# Changing a minibinder against Campylobacter flavodoxin

The surface that this binder covered on Campylobacter flavodoxin, a small electron-transfer protein, consisted of loops rich in aromatic and small polar residues, bordered by helices carrying charged side chains. The 77-residue binder met it with its first helix, its third helix and its C-terminal loop.

Target sequence: MNANDTILVYFSATNRTKNVANIIAQKLGVKSVSLEPKEPYTLQDLDYNNPKARVYVELQTRPNVALKNALISDWQSYKNVIIGYPIWWYDYAWVMNEFLTSNDFNGKNIAVFATSASSGLGTSAENLAKKAKGAKIIAKKGFEMINERQIWAWLDSIKGEM

Starting binder: DEEEEDDEIFEKQLAYMIRDLFYIIKNGDPESAEKAERLIERLNSGDTPEEKRNEIFKVPPSFNQLLAANGLSPFYF

Backbone model:
């Protein structure tokens, strides 16, 4: 794996997915980019048991969530992309969609990781691959109990794939 | 075709919802198991993909509460 040919792109509504992304980026020595919604999520927005909360309404309406910067700088230079997200309703957080459709994934290798409470990856890896047209998924992992040892073990298991 | 892709996504998500409900039937207390059985019946009441998709969108409050009571969650933040 060549760190200069690899970028990590992630979304985190809190710090949970961000913490995993930081460990991976530091271990691999790769650039990391956080996807930032134009309208950040508040704690009230994330109350998925409240039918009026933003995340609950978005589950029903499935909007395109606008990002501050959907385009990745120097995108064409990266052969490998590590993509990280929390699981929102058995799938990748729909915040990822603008990033996935705004950048050309043709010919890229992608490795995905998800953070989840109990679902594992759910449908996220295959649905993300459909949105990232032309990419090849070379690795995928769901993290339900997040610790550095599990993250490093996963990275060791895939180091020859990138 | 976006409509066919959306149907496939929802059908797979329905399968994960039903998997979690079966887990609760097998491992939960009798009250949770009864609620899970009723939700499965509701989710299976539609005859077409559109009808099943509509039921998925109606269930989240009671579904989320039942999963949480049994240590599960379809969301992580």
């Amino acid at each position: 794996m060549n760190a200069n040919d690899t970028i990590l792109v992630y979304f985190s509504a809190t710090n949970r997915t961000k913490n995993v992304a930081n460990i991976i980026a530091q271990k691999l020595g790769v650039k990391s980019v956080s996807l930032e919604p134009k309208e950040p999520y508040t704690l009230q927005d994330l109350d998925y048991n409240n039918p009026k909360a933003r995340v609950y309404v978005e589950l029903q309406t499935r909007p395109n969530v606008a990002l501050k910067n959907a385009l990745i700088s120097d995108w064409q230079s990266y052969k490998n992309v590590i993509i990280g997200y929390p699981i929102w309703w058995y799938d990748y957080a729909w915040v990822m969609n603008e990033f996935l459709t705004s950048n050309d994934f043709n010919g890229k290798n992608i490795a995905v990781f998800a953070t989840s409470a109990s679902s594992g990856l759910g449908t996220s890896a295959e649905n993300l691959a459909k949105k990232a047209k032309g990419a090849k998924i070379i690795a995928k992992k769901g993290f339900e109990m997040i610790n550095e040892r599990q993250i490093w073990a996963w990275l060791d298991s895939i180091k020859g794939e990138m | 075709d976006e409509e066919e892709e959306d149907d496939e996504i929802f059908e797979k998500q329905l399968a994960y919802m039903i998997r979690d409900l079966f887990y609760i039937i097998k491992n939960g207390d009798p009250e949770s198991a009864e609620k899970a059985e009723r939700l499965i019946e509701r989710l299976n009441s539609g005859d077409t993909p559109e009808e099943k998709r509509n039921e998925i969108f109606k269930v989240p409050p009671s579904f989320n509460q039942l999963l949480a009571a049994n240590g599960l969650s379809p969301f992580y933040f």

All structures and binding outcomes here were computed, and none was measured in an experiment. A script chose changes to the binder, and each design was compared with the parent sequence, meaning the best one so far. Only improvements were carried forward.

## Design 1: phenylalanine in place of Gln13

Gln13, in the binder's first helix, hydrogen-bonded to target Arg62 and Asp91. Phenylalanine yielded a binder predicted to grip less firmly than the parent sequence. The ring lay against target Trp89, Tyr90 and Thr123, but both hydrogen bonds disappeared, as did a salt bridge from binder Lys12 to target Glu126. In this sequence, the packing apparently did not repay those losses.

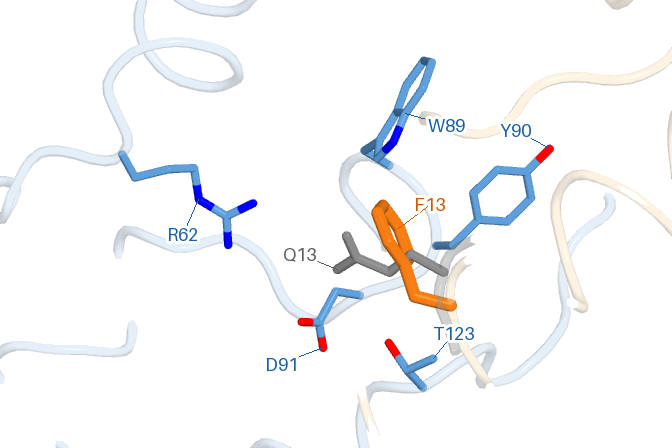
Phenylalanine (orange) in place of Gln13 (gray), with target Arg62, Trp89, Tyr90 and Asp91 in blue. Only one of the repeated predictions is pictured each time, with dashes for its possible hydrogen bonds; the text counts only contacts that most of the models share.

## Design 2: proline in place of Phe77

The binder's last residue hydrogen-bonded through its backbone to target Thr14 and touched Leu46, Tyr48, Val55 and Trp88. Proline here was predicted to reduce binding greatly. No reliable arrangement of the complex emerged. Proline restricts the backbone and lacks an amide hydrogen, so it may have distorted the loop's end.

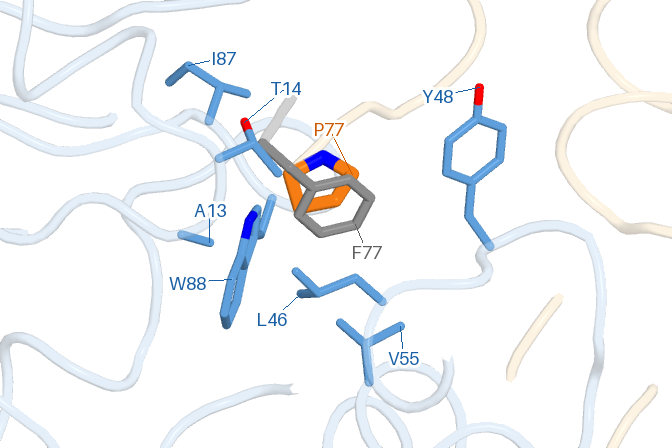
Proline in place of Phe77, with target Thr14, Leu46, Tyr48 and Trp88.

## Design 3: serine in place of Tyr76

Tyr76, in the binder's terminal loop, rested against target Arg16, Thr115, Ser116 and Ala117, while its backbone bonded to Ile87 and Trp88. The predicted effect of serine was much weaker binding. The binder could not be placed with confidence; perhaps this sequence depended on the large ring to seat its loop.

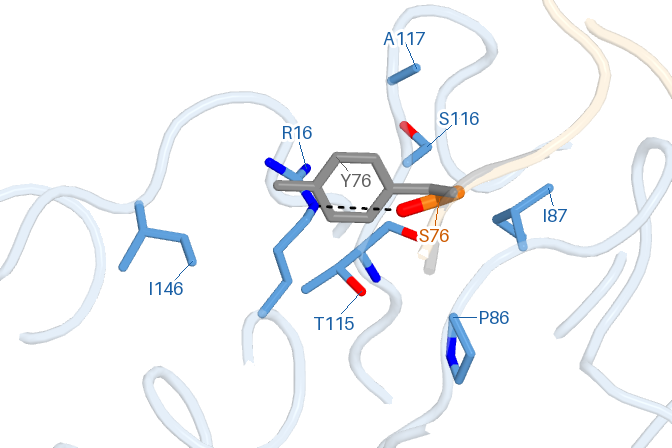
Serine in place of Tyr76, with target Arg16, Ile87, Thr115 and Ser116.

## Design 4: valine in place of Ser73

In the same loop, Ser73 hydrogen-bonded to target Tyr48 and, through its backbone, Ser118. Valine was computed to be highly detrimental to binding. It kept the backbone bond and touched target Ala117, but the Tyr48 bond vanished, and binder Leu72 left target Ser118. Valine branches close to the backbone, which may have suited this loop poorly.

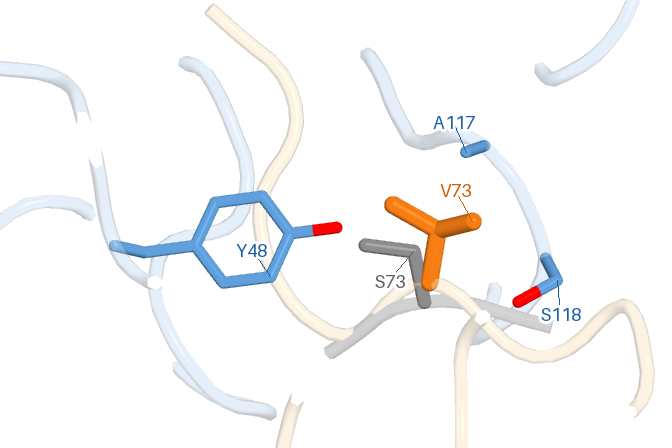
Valine in place of Ser73, with target Tyr48, Ala117 and Ser118.

## Design 5: tyrosine in place of Phe57

Phe57, in the binder's third helix, leaned on target Gln60. Tyrosine gave a binder expected to hold far less firmly than the parent sequence. There was no dependable structure to explain why, although burying a hydroxyl without a partner could have been costly.

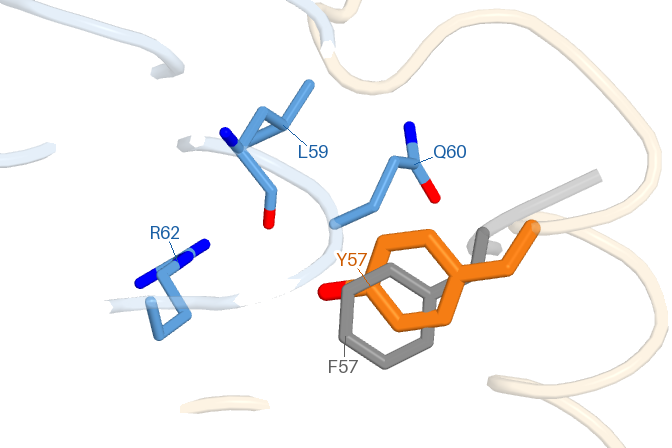
Tyrosine in place of Phe57, overlaid on the parent's pose, with target Leu59, Gln60 and Arg62.

## Design 6: leucine in place of Pro60

Pro60, also in the third helix, contacted target Tyr56 and Trp89. Leucine boosted predicted binding, and this design became the parent sequence. Leucine touched the same two rings, while binder Gln13 gained contact with target Trp89. The larger hydrophobic side chain probably filled the space beside those rings better.

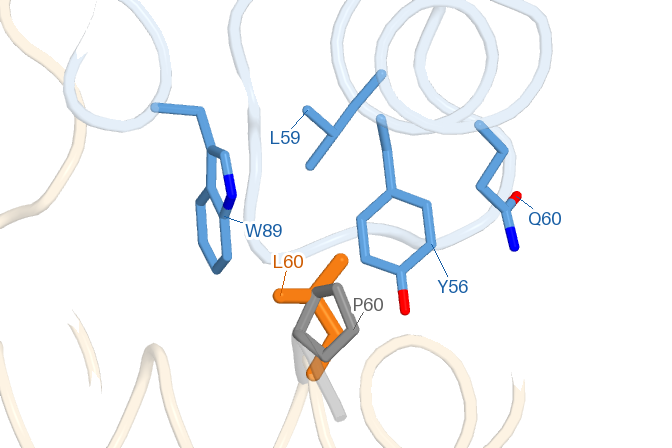
Leucine in place of Pro60, with target Tyr56 and Trp89.

## Design 7: methionine in place of Ile9

Ile9, in the first helix, sat against target Asn127. With methionine, modelled binding became neither appreciably stronger nor weaker. The new side chain only grazed target Arg62, Asp91 and Asn127, suggesting that close packing at this polar edge contributed little.

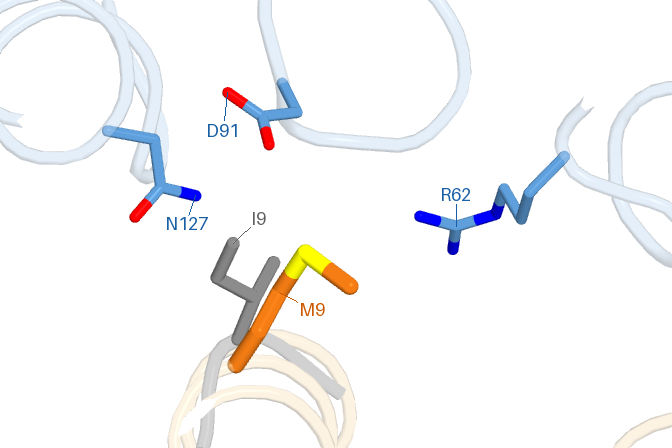
Methionine in place of Ile9, with target Arg62, Asp91 and Asn127.

## Design 8: leucine in place of Phe75

The binder loop's Phe75 nestled among target Tyr48, Val55, Leu59, Trp88, Trp89 and Trp94. Leucine was predicted to be severely detrimental to binding. It no longer reached Val55, Leu59 or Trp94, and binder Tyr76 lost its backbone bond to target Trp88. Hydrophobicity alone seemed insufficient in a pocket suited to a broad aromatic ring.

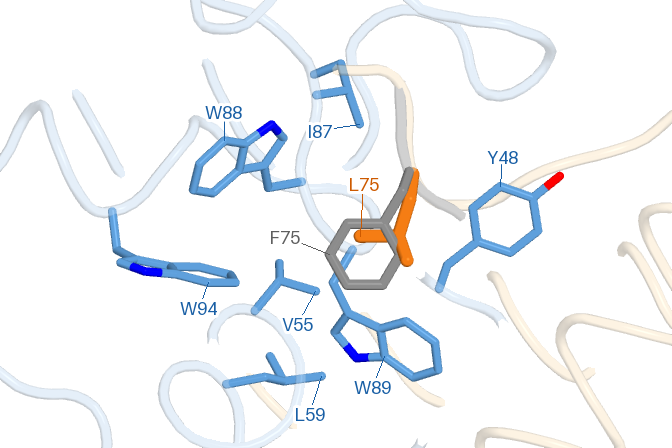
Leucine in place of Phe75, with target Tyr48, Val55, Leu59, Trp88, Trp89 and Trp94.

## Design 9: methionine in place of Phe57

Binder Phe57 now touched target Leu59 and Gln60. Methionine yielded a binder predicted to grip about as firmly as the parent sequence. It contacted target Tyr56 and Gln60, and its backbone hydrogen-bonded to Tyr56. A flexible nonpolar chain could apparently stand in for the ring where the more polar tyrosine could not.

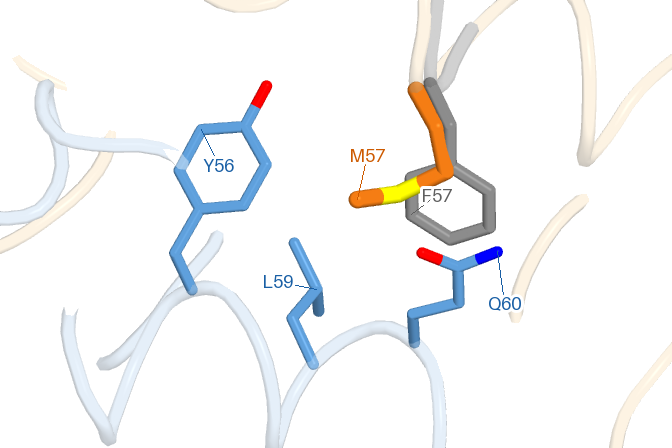
Methionine in place of Phe57, with target Tyr56, Leu59 and Gln60.

## Design 10: tyrosine in place of Gln13, valine in place of Tyr16

In the first helix, Gln13 touched target Trp89 and bonded to Asp91. Binder Tyr16 covered target Tyr90, Gly122 and Thr123, hydrogen-bonding to the Gly122 backbone. Together, the changes reduced predicted binding.

Tyr13 lay against target Leu59 and Trp89 and bonded to the Leu59 backbone, whereas Val16 retained only target Tyr90. The shorter reach at position 16 may have hurt, but neither change was tested alone.

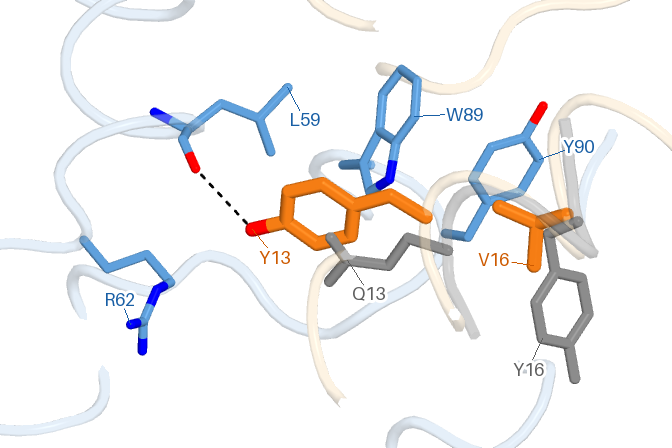
Tyrosine in place of Gln13 and valine in place of Tyr16, with the parent overlaid on the new pose beside target Leu59, Trp89 and Tyr90.

## Design 11: methionine in place of Asp20

Asp20, further along the first helix, touched and hydrogen-bonded to target Tyr90. The expected effect of methionine was far weaker binding. The complex's geometry was left uncertain. A carboxylate readily accepts a hydrogen bond from tyrosine, so methionine plausibly removed a polar anchor.

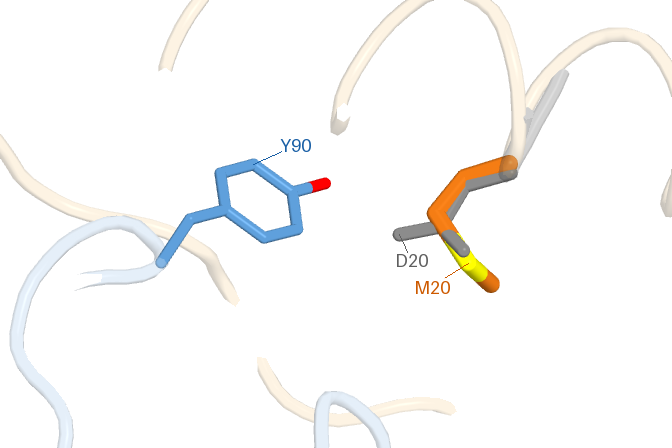
Methionine in place of Asp20, overlaid on the parent's pose, with target Tyr90.

## Design 12: tyrosine in place of Ser73

Binder Ser73 still bonded to target Tyr48 and Ser118. Tyrosine was computed to be roughly neutral for binding. Like valine, it lost the Tyr48 bond, kept the Ser118 bond and touched target Ala117. That lost bond therefore seemed insufficient to explain valine's penalty; side-chain shape or the different parent may have mattered.

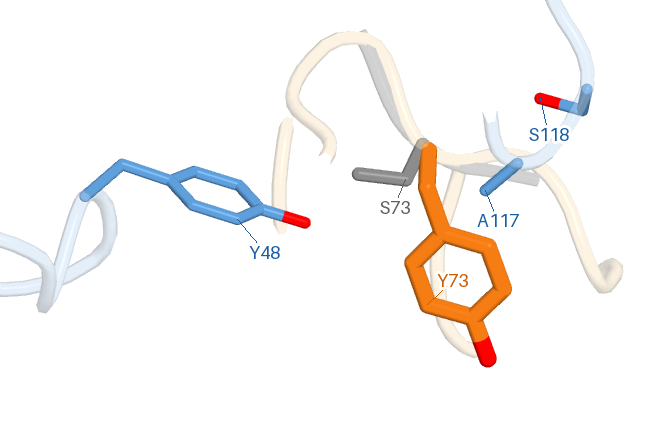
Tyrosine in place of Ser73, with target Tyr48, Ala117 and Ser118.

## Design 13: phenylalanine in place of Leu60, tyrosine in place of Pro74

Binder Leu60 touched target Tyr56 and Trp89, while the loop's Pro74 lay against target Trp89 and Tyr90, bonding backbone to backbone. The pair of changes gave a binder predicted to hold much less firmly.

Both new rings kept those partners and added others, but binder Phe75 lost target Trp89, and binder Phe77 lost target Val55. Extra bulk or the loss of proline's rigidity may have unsettled the loop, though neither change could be blamed individually.

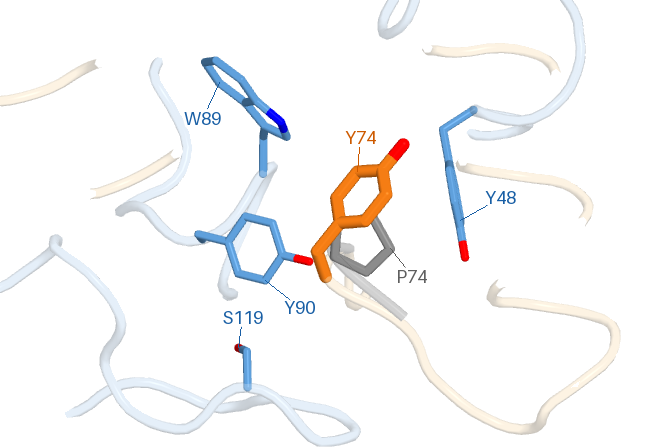
Tyrosine in place of Pro74, with target Tyr48, Trp89 and Tyr90.

## Design 14: glutamine in place of Glu2

Glu2, at the start of the first helix, had no lasting contact with the target. Glutamine left predicted binding essentially unaltered. It found no steady partner either, so the charge here probably mattered little.

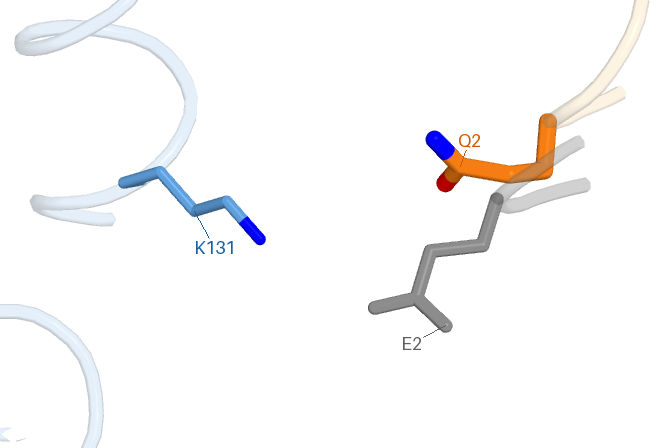
Glutamine in place of Glu2, with target Lys131.

## Design 15: serine in place of Leu72, glutamine in place of Phe77

In the terminal loop, Leu72 touched target Ser118, and Phe77 met target Thr14, Leu46, Tyr48, Val55 and Trp88. With both changes, expected binding stayed about the same.

Ser72 only brushed target Ser118. Gln77 kept a backbone bond to target Thr14, touched Leu46 and bonded to its backbone. Set beside the proline result, this suggested that the backbone at position 77 mattered more than the ring.

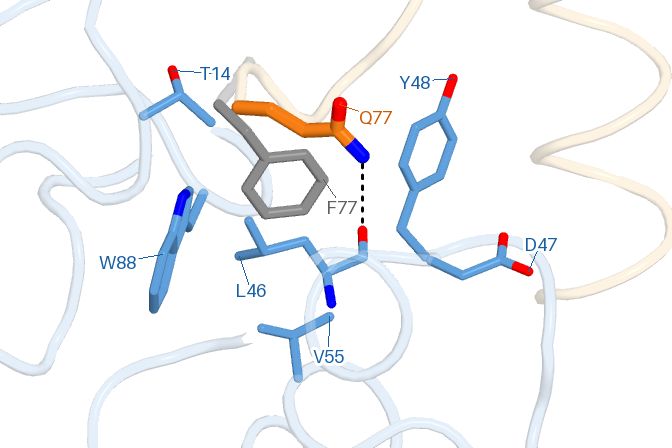
Glutamine in place of Phe77, with target Thr14, Leu46 and Tyr48.

## Design 16: phenylalanine in place of Gln13, serine in place of Tyr76

Binder Gln13 contacted target Trp89 and Asp91. Binder Tyr76 lay along target Arg16 and Thr115 through Ala117, with backbone bonds to Ile87 and Trp88. The combination was predicted to be highly beneficial for binding, and this design became the parent sequence.

Phe13 settled against target Leu59, Trp89 and Tyr90. Ser76 kept the backbone bonds and added hydrogen bonds to target Arg16 and the Thr115 backbone, suggesting that a small hydroxyl side chain suited this polar site. Binder Glu5 and Asp6 gained salt bridges to target Lys131 and Arg62, respectively, while binder Lys12 lost its bridge to target Glu126.

Each change alone had weakened predicted binding in the starting sequence. Together they may have allowed the binder to reseat, but Leu60 was now present too, so the source of the gain could not be isolated.

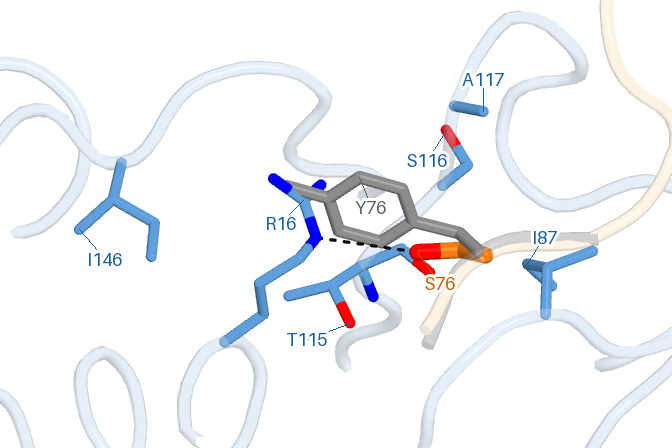
Serine in place of Tyr76, with target Arg16, Ile87, Thr115 and Ser116.

## Design 17: isoleucine in place of Pro49

Pro49, in the third helix, made no persistent target contact. Isoleucine yielded a binder modelled to grip less firmly than the parent sequence. It had no steady partner either, yet binder Phe10 lost target Leu59, and binder Asn64 lost target Trp89. The effect was presumably indirect, perhaps through a shift of the helix.

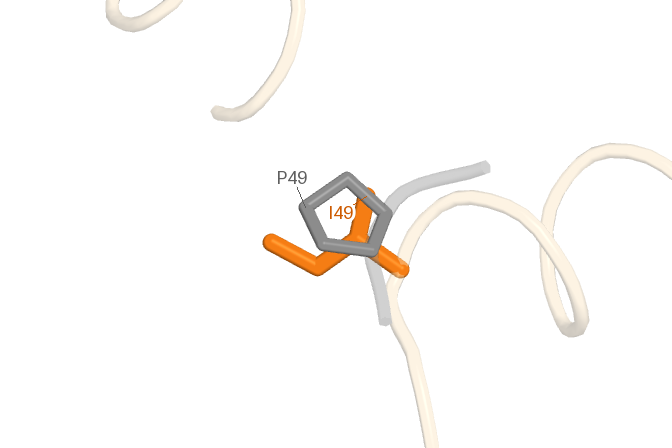
Isoleucine in place of Pro49, with no target residue near enough to draw.

## Design 18: leucine in place of Pro61, methionine in place of Phe77

Pro61, in the third helix, skimmed target Tyr56, while binder Phe77 bonded to target Thr14 and touched Leu46 and Tyr48. These changes did not appreciably alter predicted binding.

Leu61 reached target Asn49 and Pro51 and made a backbone bond to Tyr56. Met77 kept target Thr14 and Leu46 but lost Tyr48. Gains and losses may have cancelled, or both may have been small.

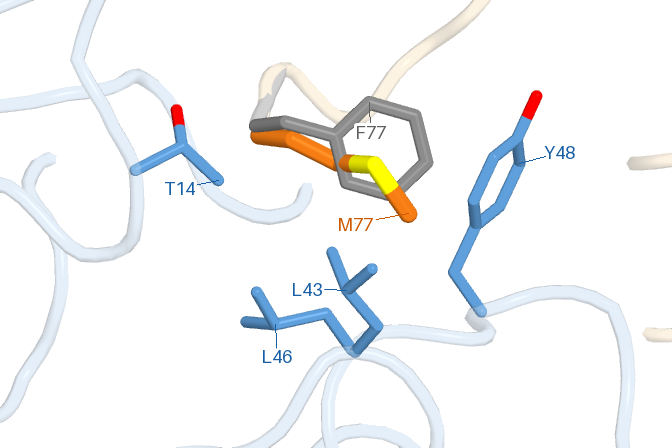
Methionine in place of Phe77, with target Thr14, Leu46 and Tyr48.

## Design 19: glutamine in place of Phe13, leucine in place of Phe77

Binder Phe13 rested on target Leu59, Trp89 and Tyr90, and binder Phe77 met target Thr14, Leu46 and Tyr48. The predicted effect of changing both was weaker binding.

Gln13 hydrogen-bonded to target Arg62 and the Trp89 backbone, but the salt bridges from binder Glu5 and Asp6 disappeared. Leu77 kept the same partners as methionine had, which pointed toward the missing Phe13 ring as the cause without proving it.

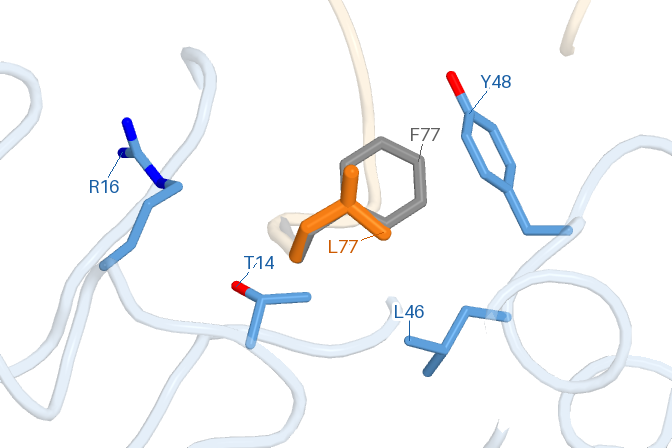
Leucine in place of Phe77, with target Thr14, Leu46 and Tyr48.

## The final design and what the target wanted

Design 16 was the best overall, with far better predicted binding than the start. It carried phenylalanine in place of Gln13, leucine in place of Pro60 and serine in place of Tyr76.

Final binder: DEEEEDDEIFEKFLAYMIRDLFYIIKNGDPESAEKAERLIERLNSGDTPEEKRNEIFKVLPSFNQLLAANGLSPFSF

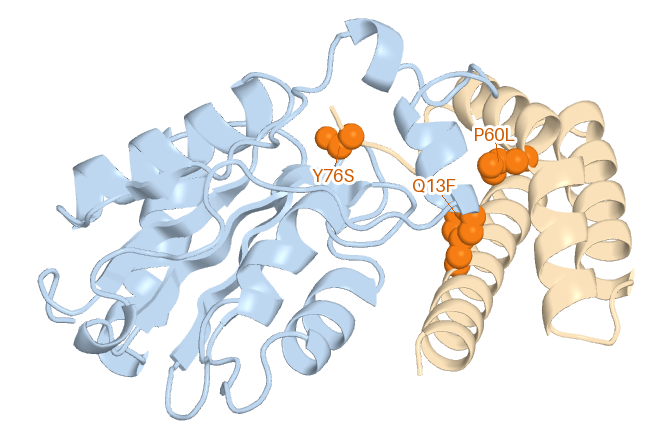
The final complex, with the target pale blue, the binder pale orange and the side chains that differ from the start as orange spheres.

The predictions favored a terminal loop that placed the aromatic Phe75 among target Tyr48, Trp88 and Trp89, secured by backbone hydrogen bonds from binder positions 73, 74, 76 and 77. On the binder's helices, they favored leucine at 60 against target Tyr56 and Trp89, a nonpolar side chain at 57, and the hydrogen-bond acceptor Asp20 facing target Tyr90, probably helped by binder Tyr16. Phenylalanine at 13 and a small, polar serine at 76 were favored as a pair, in a binder already carrying Leu60.

Binder positions 2 and 9 tolerated the changes tried, as did position 77 with glutamine or methionine in paired changes. The predictions argued against proline at 77, valine at 73, leucine at 75, tyrosine at 57, methionine at 20, isoleucine at 49, and large rings at both 60 and 74. Each preference was conditional on the surrounding sequence, since changes disfavored singly could be favored together.